# Substitutions in a nanobody modelled against a TOG domain protein

The target was an XMAP215/Dis1/CLASP TOG domain-containing protein from Pentapetalae.

Target sequence: MHFCLKKTCFIFERMSKIMKEHKNPKVLSEGLLWMVSAVDDFGVAHLKLKDVIDFCKDTGLQSSAAATRNATIKLIGASHKFVGPDIKAFLSDVKPALLSAVEAECEKNPFEVHVHTDR

Starting nanobody (the binder), numbered sequentially along its chain: QVQLVESGGGLVQAGGSLRLSCAASGFTFENNVMHWYRQAPGKEREWVAAIYPLAGTTHYADSVKGRFTISRDNAKNTVYLQMNSLKPEDTAVYYCNVVIYYSRRSRENYWGQGTQVTVSS

Predicted structure:
Amino acid sequence: MHFCLKKTCFIFERMSKIMKEHKNPKVLSEGLLWMVSAVDDFGVAHLKLKDVIDFCKDTGLQSSAAATRNATIKLIGASHKFVGPDIKAFLSDVKPALLSAVEAECEKNPFEVHVHTDR
Amino acid sequence: QVQLVESGGGLVQAGGSLRLSCAASGFTFENNVMHWYRQAPGKEREWVAAIYPLAGTTHYADSVKGRFTISRDNAKNTVYLQMNSLKPEDTAVYYCNVVIYYSRRSRENYWGQGTQVTVSS
């Protein structure tokens, strides 16, 4: 039996469902905001983070619905607190206006340096 | 439970090369910054290199830039340190390290047992 924290299993299952149902803009927007709360509370250690950020880049940020784009930007910002500036490098091919909004949100969610000699 | 197991250390002459490996388990490897540290006898443990999870951005201590390369293989849950142009001052126990954030209020710092690298003149 694989070790699985009950909260982390629930988070993985719910995130998978949200990404599968992304065609419904209202469900997607609400799901993304729930994911922001999950990241704020539980960090990113138990997530398939690359899959989530790929979804943000390829679907969430490309949405015609402003609520979905805004929720996506918040999720990227919340993730930045834990993984730092690499998330911005991963998104560097995003359109300039969207990248500017992402960068502004990341500034609201500062990363604490965890590499002691990198300054 | 988190485990980090280093291997690949040994004795090598100055100018030589070694490749260290760190096999990781018990956490979502692909989400985390991975680090190498080293500790020479009688000295404090010092940071050597880091590799970030998403874009694979790398960082190095000034003392090893241009000689050491950190890399990762997420499919194998393994981080590597390729050490070239080795010098006697690179002699140390090398440690794999990860800091895991379980929440905004909970982080844990994990270390392997280390692997000895000895560079003879």

All structures, and all judgments of whether binding rose, fell or held steady, were computed rather than measured.

## 1. Y101H and R104E

In the binder's CDR3, Y101 lay against target F82, and R104 formed a salt bridge with target D41. The candidate came out about level in the prediction, so the starting design remained the parent. H101 kept the F82 contact, while E104 paired with target K81 and made a backbone hydrogen bond with target D40. Repulsion from the acidic D40 side chain may have offset these interactions.

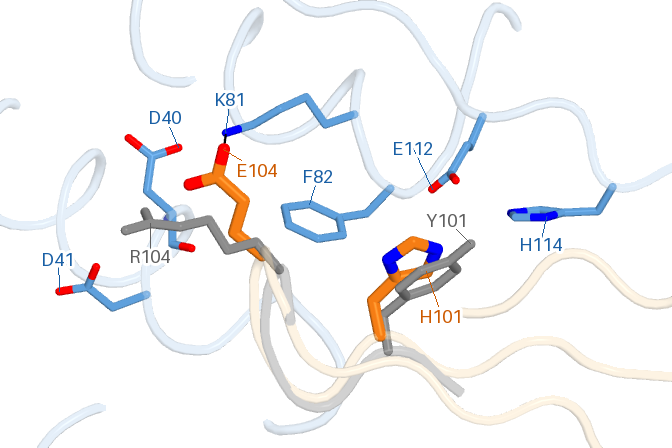
Y101H and R104E near target D40, D41, K81 and F82, with old side chains gray, new ones orange and target residues blue. In every panel, a dashed line is a polar contact in that particular model; the text follows the consensus of the predictions, so the two can differ.

## 2. N31L and L54W

N31 in CDR1 hydrogen-bonded to the backbone of target V44, L47 and L49, while L54 in CDR2 nestled among target L49, K50, I87 and F90. Replacing both gave a large predicted loss, with no reliable binding arrangement. Leucine's side chain cannot form hydrogen bonds, and tryptophan may have been too bulky for the hydrophobic patch.

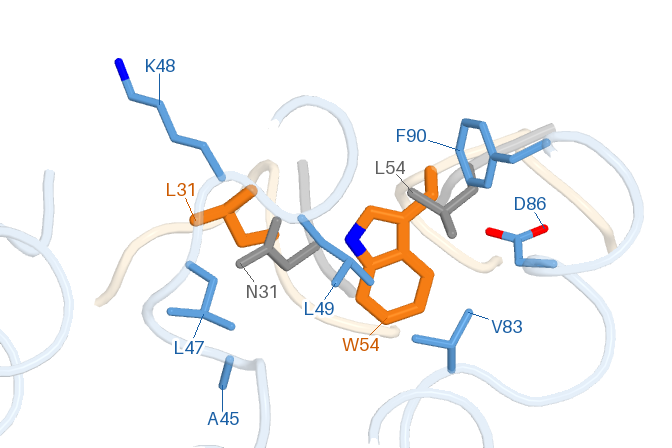
N31L and L54W with target L47, L49, D86 and F90.

## 3. V33I and Y101H

V33 in CDR1 had no consistent target contact, and binder Y101 rested on target F82. This candidate came out ahead in the prediction and became the parent. I33 reached target F111, H101 retained F82, and binder R104 now sat near the like-charged target K81. Isoleucine's extra carbon plausibly added hydrophobic contact, although neither substitution was tested alone.

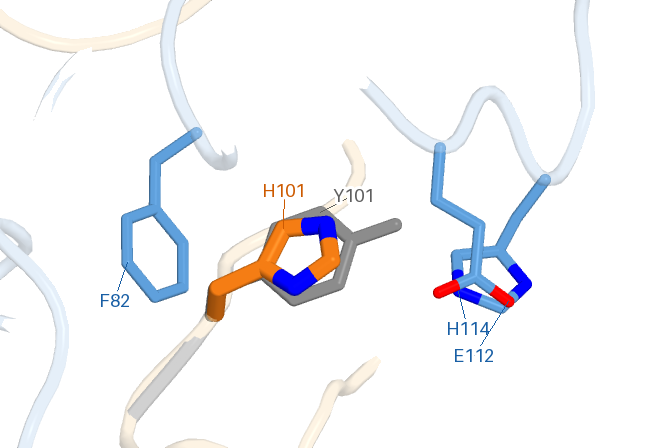
Y101H beside target F82, E112 and H114.

## 4. N31S, N32S and T57G

In CDR1, N31 bonded to the target backbone at V44, L47 and L49, while N32 had no steady partner. T57 in CDR2 hydrogen-bonded to target D86. The result was a predicted gain, and all three substitutions were carried forward.

S31 kept the bonds to L47 and L49, S32 grazed target A45, and G57 only brushed D86. Binder Y52 gained contact with target V83, while binder S103 loosened from target F42. Smaller side chains may have let the loops settle more favorably, but their contributions could not be separated.

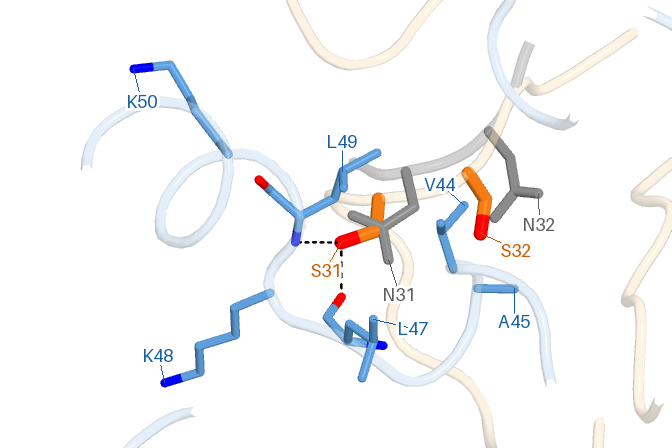
N31S and N32S alongside target V44, A45, L47 and L49.

## 5. S31A and N109K

Binder S31 hydrogen-bonded to the backbone of target L47 and L49, whereas N109 in CDR3 made no lasting contact. The candidate fell far behind the parent in the prediction and could not be placed reliably. Removal of the serine hydroxyl was a likely cause, though the added charge at 109 may also have mattered.

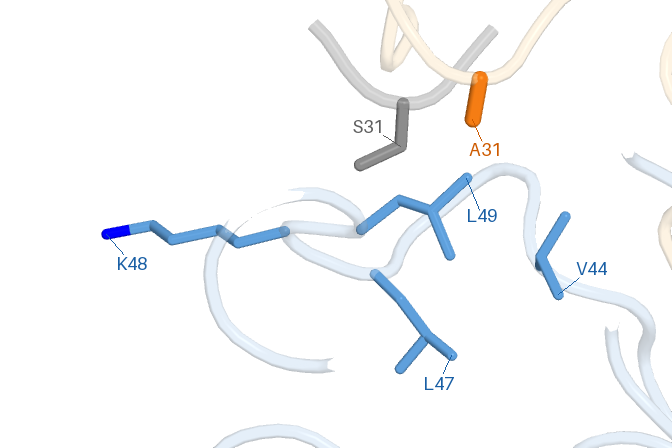
S31A with target V44, L47, K48 and L49.

## 6. T28H, L54V and S103L

T28 in CDR1 bonded to the backbone of target A45 and touched H46. Binder L54 occupied the patch around target I87 and F90, and S103 in CDR3 skimmed target D41 and F42. Together, the substitutions were expected to reduce affinity greatly. No dependable complex emerged, but the shorter valine may have left the patch underfilled.

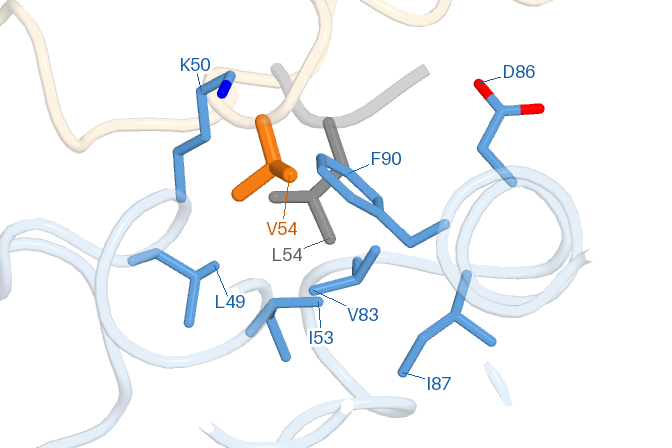
L54V among target L49, I53, I87 and F90.

## 7. T28F and Y52K

Binder T28 held the backbone of target A45, while Y52 in CDR2 contacted target V83, D86 and F111 and hydrogen-bonded to H116. A predicted loss followed. F28 spread over a surface including target F3, F12 and H46 but gave up the A45 hydrogen bonds. K52 retained only F111, and binder L54 lost its backbone bond to D86. The broader contact at 28 apparently did not make up for these losses.

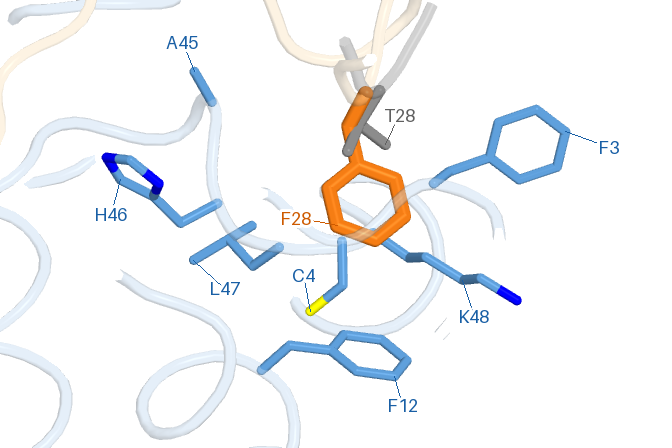
T28F with target F3, C4, F12, A45 and H46.

## 8. I33Q and Y52N

Binder I33 and Y52 both touched target F111, with Y52 also reaching V83, D86 and H116. This pair came out behind in the prediction. The binder shifted, with Q33 contacting target V113 and bonding to the H114 backbone. N52 bonded to D86 and kept F111, but lost V83 and H116. The amides probably covered this partly hydrophobic surface less well than the side chains they replaced.

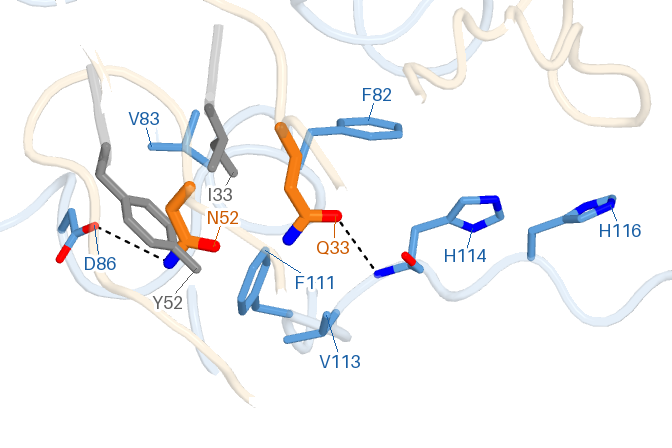
I33Q and Y52N near target D86, F111, V113 and H114.

## 9. G56L and S103E

G56 in CDR2 lightly touched target D86, and binder S103 lay at the edge of target D41 and F42. The predicted loss was large, and the binder's position became uncertain. Leucine may have strained a turn suited to glycine, or glutamate may have been repelled by D41.

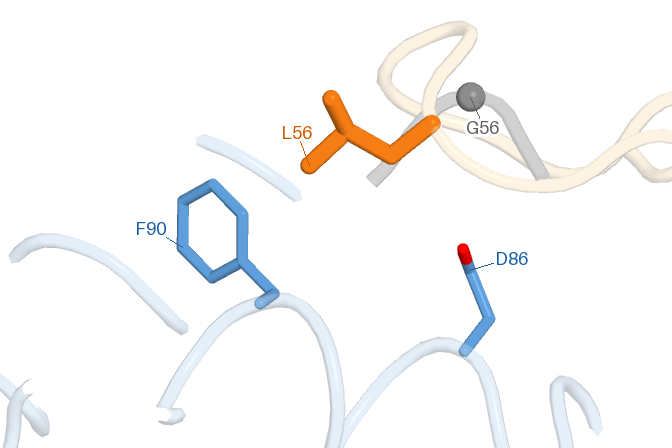
G56L, overlaid on the parent's pose, with target D86 and F90.

## 10. T28Y and R107K

Binder T28 hydrogen-bonded to target A45, and R107 in CDR3 formed a salt bridge with target E112. The prediction put this candidate far behind. Y28 lay against target F3, F12 and residues 45–48 without the A45 bonds, and K107 had no steady partner. The binder also moved, separating its I33 from target F111. As with T28F, an aromatic ring seemed a poor exchange for threonine's hydrogen bonding, though the lost salt bridge could also have contributed.

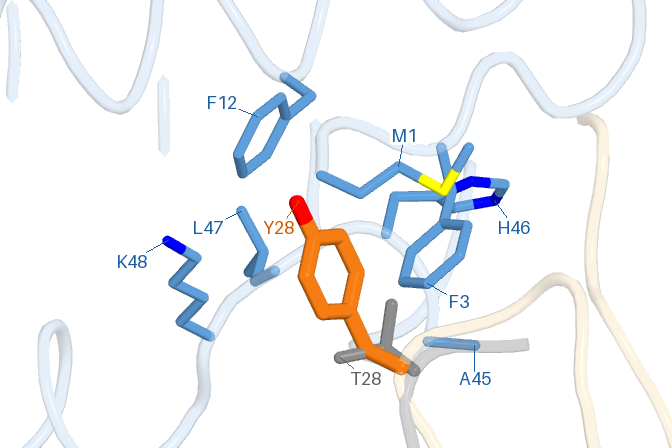
T28Y beside target F3, F12, A45 and H46.

## 11. T28F, S31R and Y102R

Binder T28 and S31 bonded to the target backbone at A45, L47 and L49, and Y102 in CDR3 leaned on target H46. The combination was expected to reduce affinity sharply and yielded no trustworthy pose. Larger residues at 28 and 31 may have blocked CDR1's close approach to the target backbone.

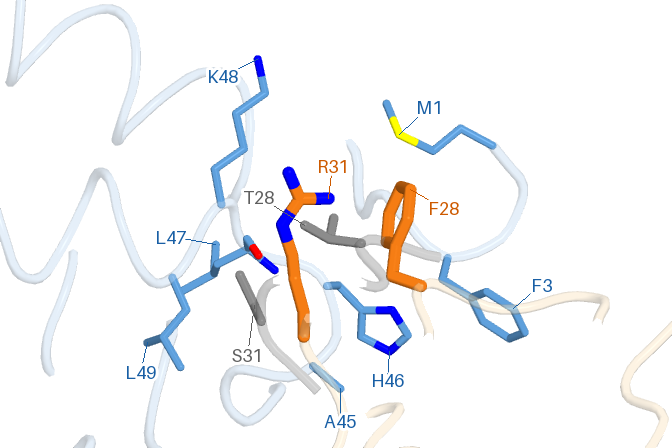
T28F and S31R with target F3, A45, L47 and L49.

## 12. G57T and R104E

Binder G57 made only glancing contact with target D86, while R104 held target D41 through a salt bridge and a backbone hydrogen bond. The substitutions were expected to enhance affinity, and the candidate became the parent.

The restored T57 hydrogen-bonded to D86 through both backbone and side chain. E104 paired with target K81, although it lay close to the acidic D40. Either could have helped, but context seemed to matter: R104E had been part of a level result in candidate 1, and T57 had been removed during the gain in candidate 4.

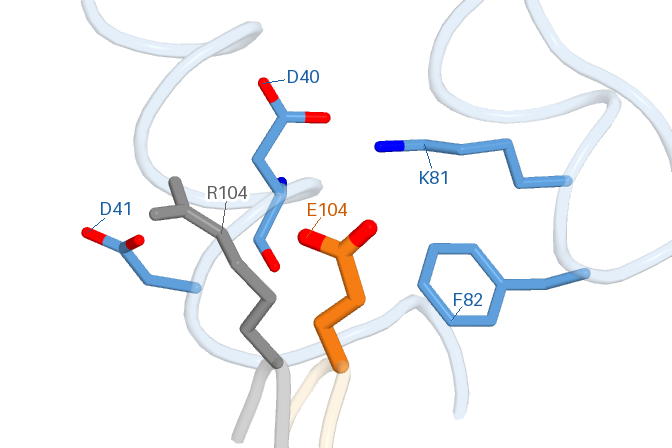
R104E among target D40, D41, K81 and F82.

## 13. E30P, Y52M and Y102L

E30 in CDR1 grazed target K48, and binder Y102 now only brushed target D41 and F42. Binder Y52 engaged target V83, D86, F111 and H116. The candidate showed a large predicted loss against the new parent, with no well-defined placement. Losing the ring and hydroxyl of Y52 was one plausible cause, and distortion of CDR1 by proline was another.

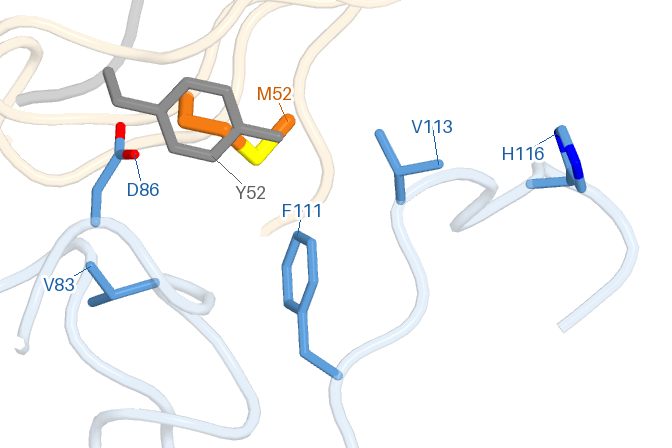
Y52M with target V83, D86, F111 and H116.

## 14. S31V and I33M

Binder S31 bonded to the backbone of target L47 and L49, and I33 sat against target F111. The pair finished far behind in the prediction, leaving the contacts unresolved. Valine, like leucine and alanine before it, offered no side-chain hydrogen bond at 31, which may explain the result. Methionine's effect was not isolated.

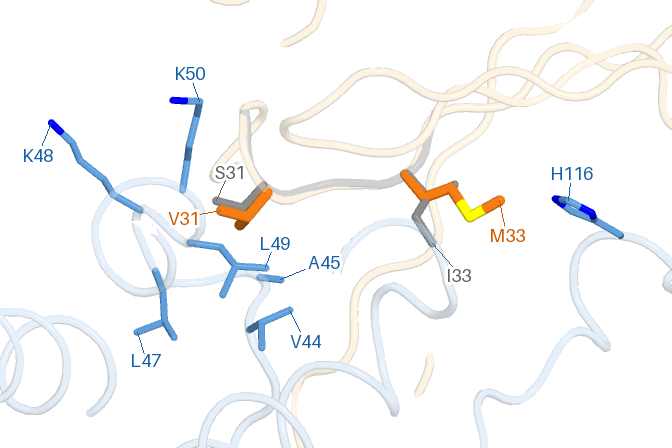
S31V and I33M, overlaid on the parent's pose, with target L47, L49 and H116.

## 15. L54K and V99I

Binder L54 fitted among target L49, K50, I87 and F90, while V99 in CDR3 touched target V115. A steep reduction in affinity was predicted, and no convincing pose was found. Lysine would probably have put a positive charge in a largely hydrophobic site beside target K50.

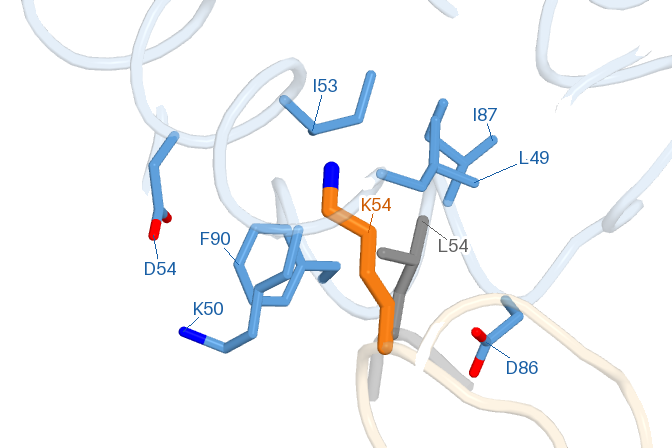
L54K among target L49, K50, I87 and F90.

## 16. S31N, V99R and R107K

Binder S31 bonded to target L47 and L49, V99 contacted target V115, and R107 now hydrogen-bonded to and rested against target H114. These substitutions produced a large predicted loss.

N31 kept the backbone bonds and added one to target V44, R99 touched H114 instead of V115, and K107 formed a salt bridge with target E112. These reasonable-looking contacts did not explain the size of the loss.

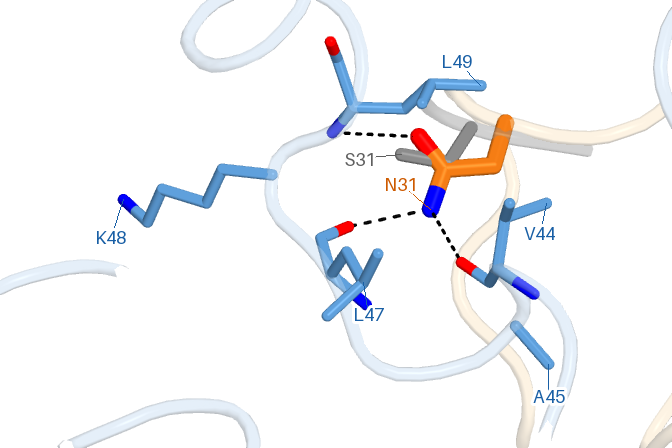
S31N alongside target V44, L47 and L49.

## 17. A55Y and I100L

A55 in CDR2 lay against target A89 and F90 and bonded to D86 through its own backbone. I100 in CDR3 scarcely reached target A45. The candidate trailed the parent by a wide margin in the prediction and had no reliable pose. Tyrosine may not have fitted where alanine approached the target helix, although I100L could also have altered CDR3.

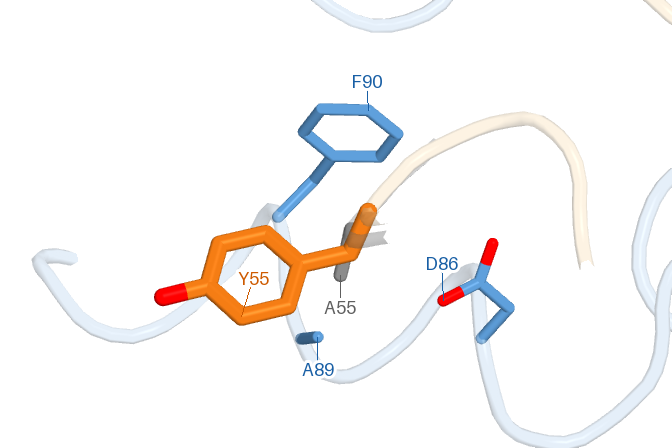
A55Y with target D86, A89 and F90.

## 18. S31T and H101M

Binder S31 hydrogen-bonded to target L47 and L49, and H101 rested on target F82. The changes were expected to reduce affinity substantially. T31 touched target K48 and L49 but made neither hydrogen bond, despite its hydroxyl. M101 kept F82 and reached target H114, while binder P53 lost contact with target V83. Threonine's methyl group may have misaligned the hydroxyl, though losing the ring at 101 could also have counted.

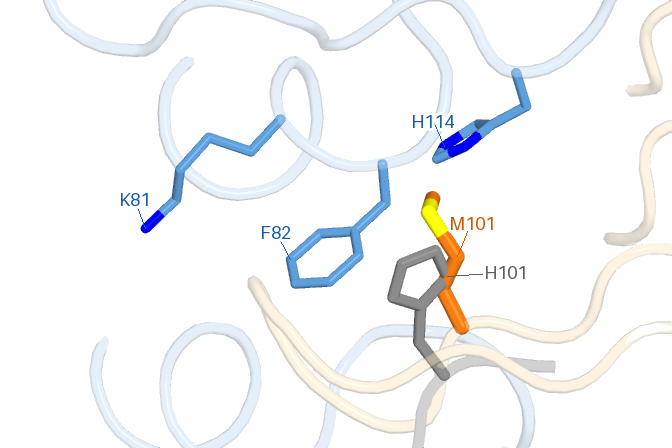
H101M near target K81, F82 and H114.

## 19. Y52P and L54G

Binder Y52 spanned target V83, D86, F111 and H116, and L54 covered the patch around target I87 and F90. The predicted loss was large, with no dependable binding arrangement. The substitutions probably stripped much of CDR2's contact surface and may have changed its shape.

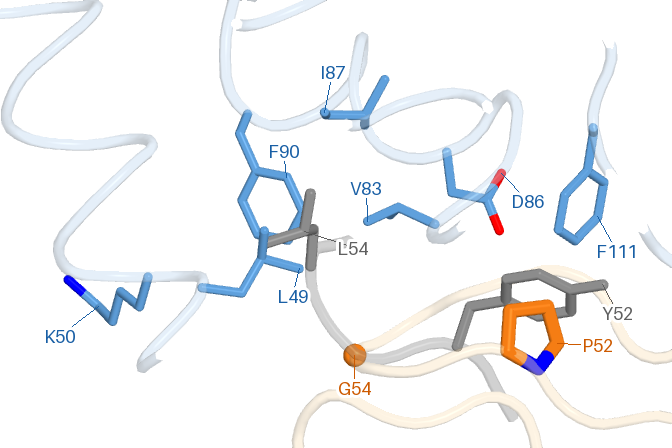
Y52P and L54G with target V83, D86, I87, F90 and F111.

## The final design and what the predictions favored

Candidate 12 was the best overall and came out far ahead of the start in the prediction, with a moderately confident modelled interface. It carried N31S, N32S, V33I, Y101H and R104E, with position 57 returned to threonine.

Final sequence: QVQLVESGGGLVQAGGSLRLSCAASGFTFESSIMHWYRQAPGKEREWVAAIYPLAGTTHYADSVKGRFTISRDNAKNTVYLQMNSLKPEDTAVYYCNVVIHYSERSRENYWGQGTQVTVSS

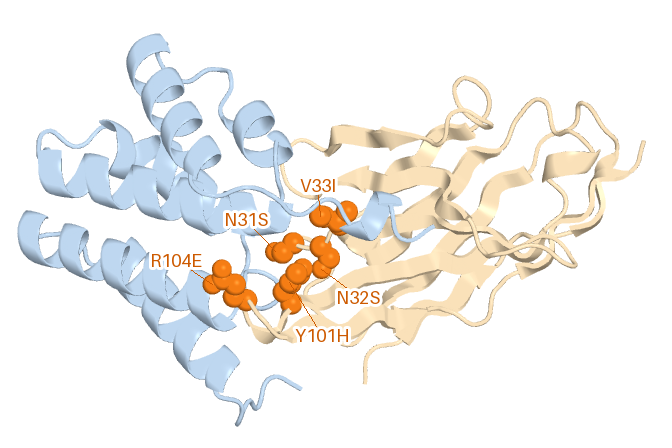
The final complex, with the target pale blue, the binder pale orange and side chains that differ from the start as orange spheres.

Because every candidate combined substitutions, preferences at single positions remained inferences. In CDR1, the predictions favored small polar side chains, T28 and S31, that bonded to the target backbone at A45, L47 and L49, together with a hydrophobic I33 against target F111.

In CDR2, they favored an aromatic Y52 across target V83 and F111, a medium-sized hydrophobic L54 against target L49, I87 and F90, and a small A55 beside target A89. The backbone of binder residues 54–57, including G56, and the T57 hydroxyl held target D86.

In CDR3, the favored design placed a compact V99 on target V115, a ring at 101 on target F82, and R107 against target H114. Position 104 accepted either charge, with arginine pairing with target D41 and glutamate with target K81.

The predictions argued against aromatic residues at 28, nonpolar, branched or long side chains at 31, replacement of Y52 or L54, and added bulk at 55 or 56. Overall, they favored modest changes that preserved the backbone hydrogen bonds and the close hydrophobic fit of CDR2.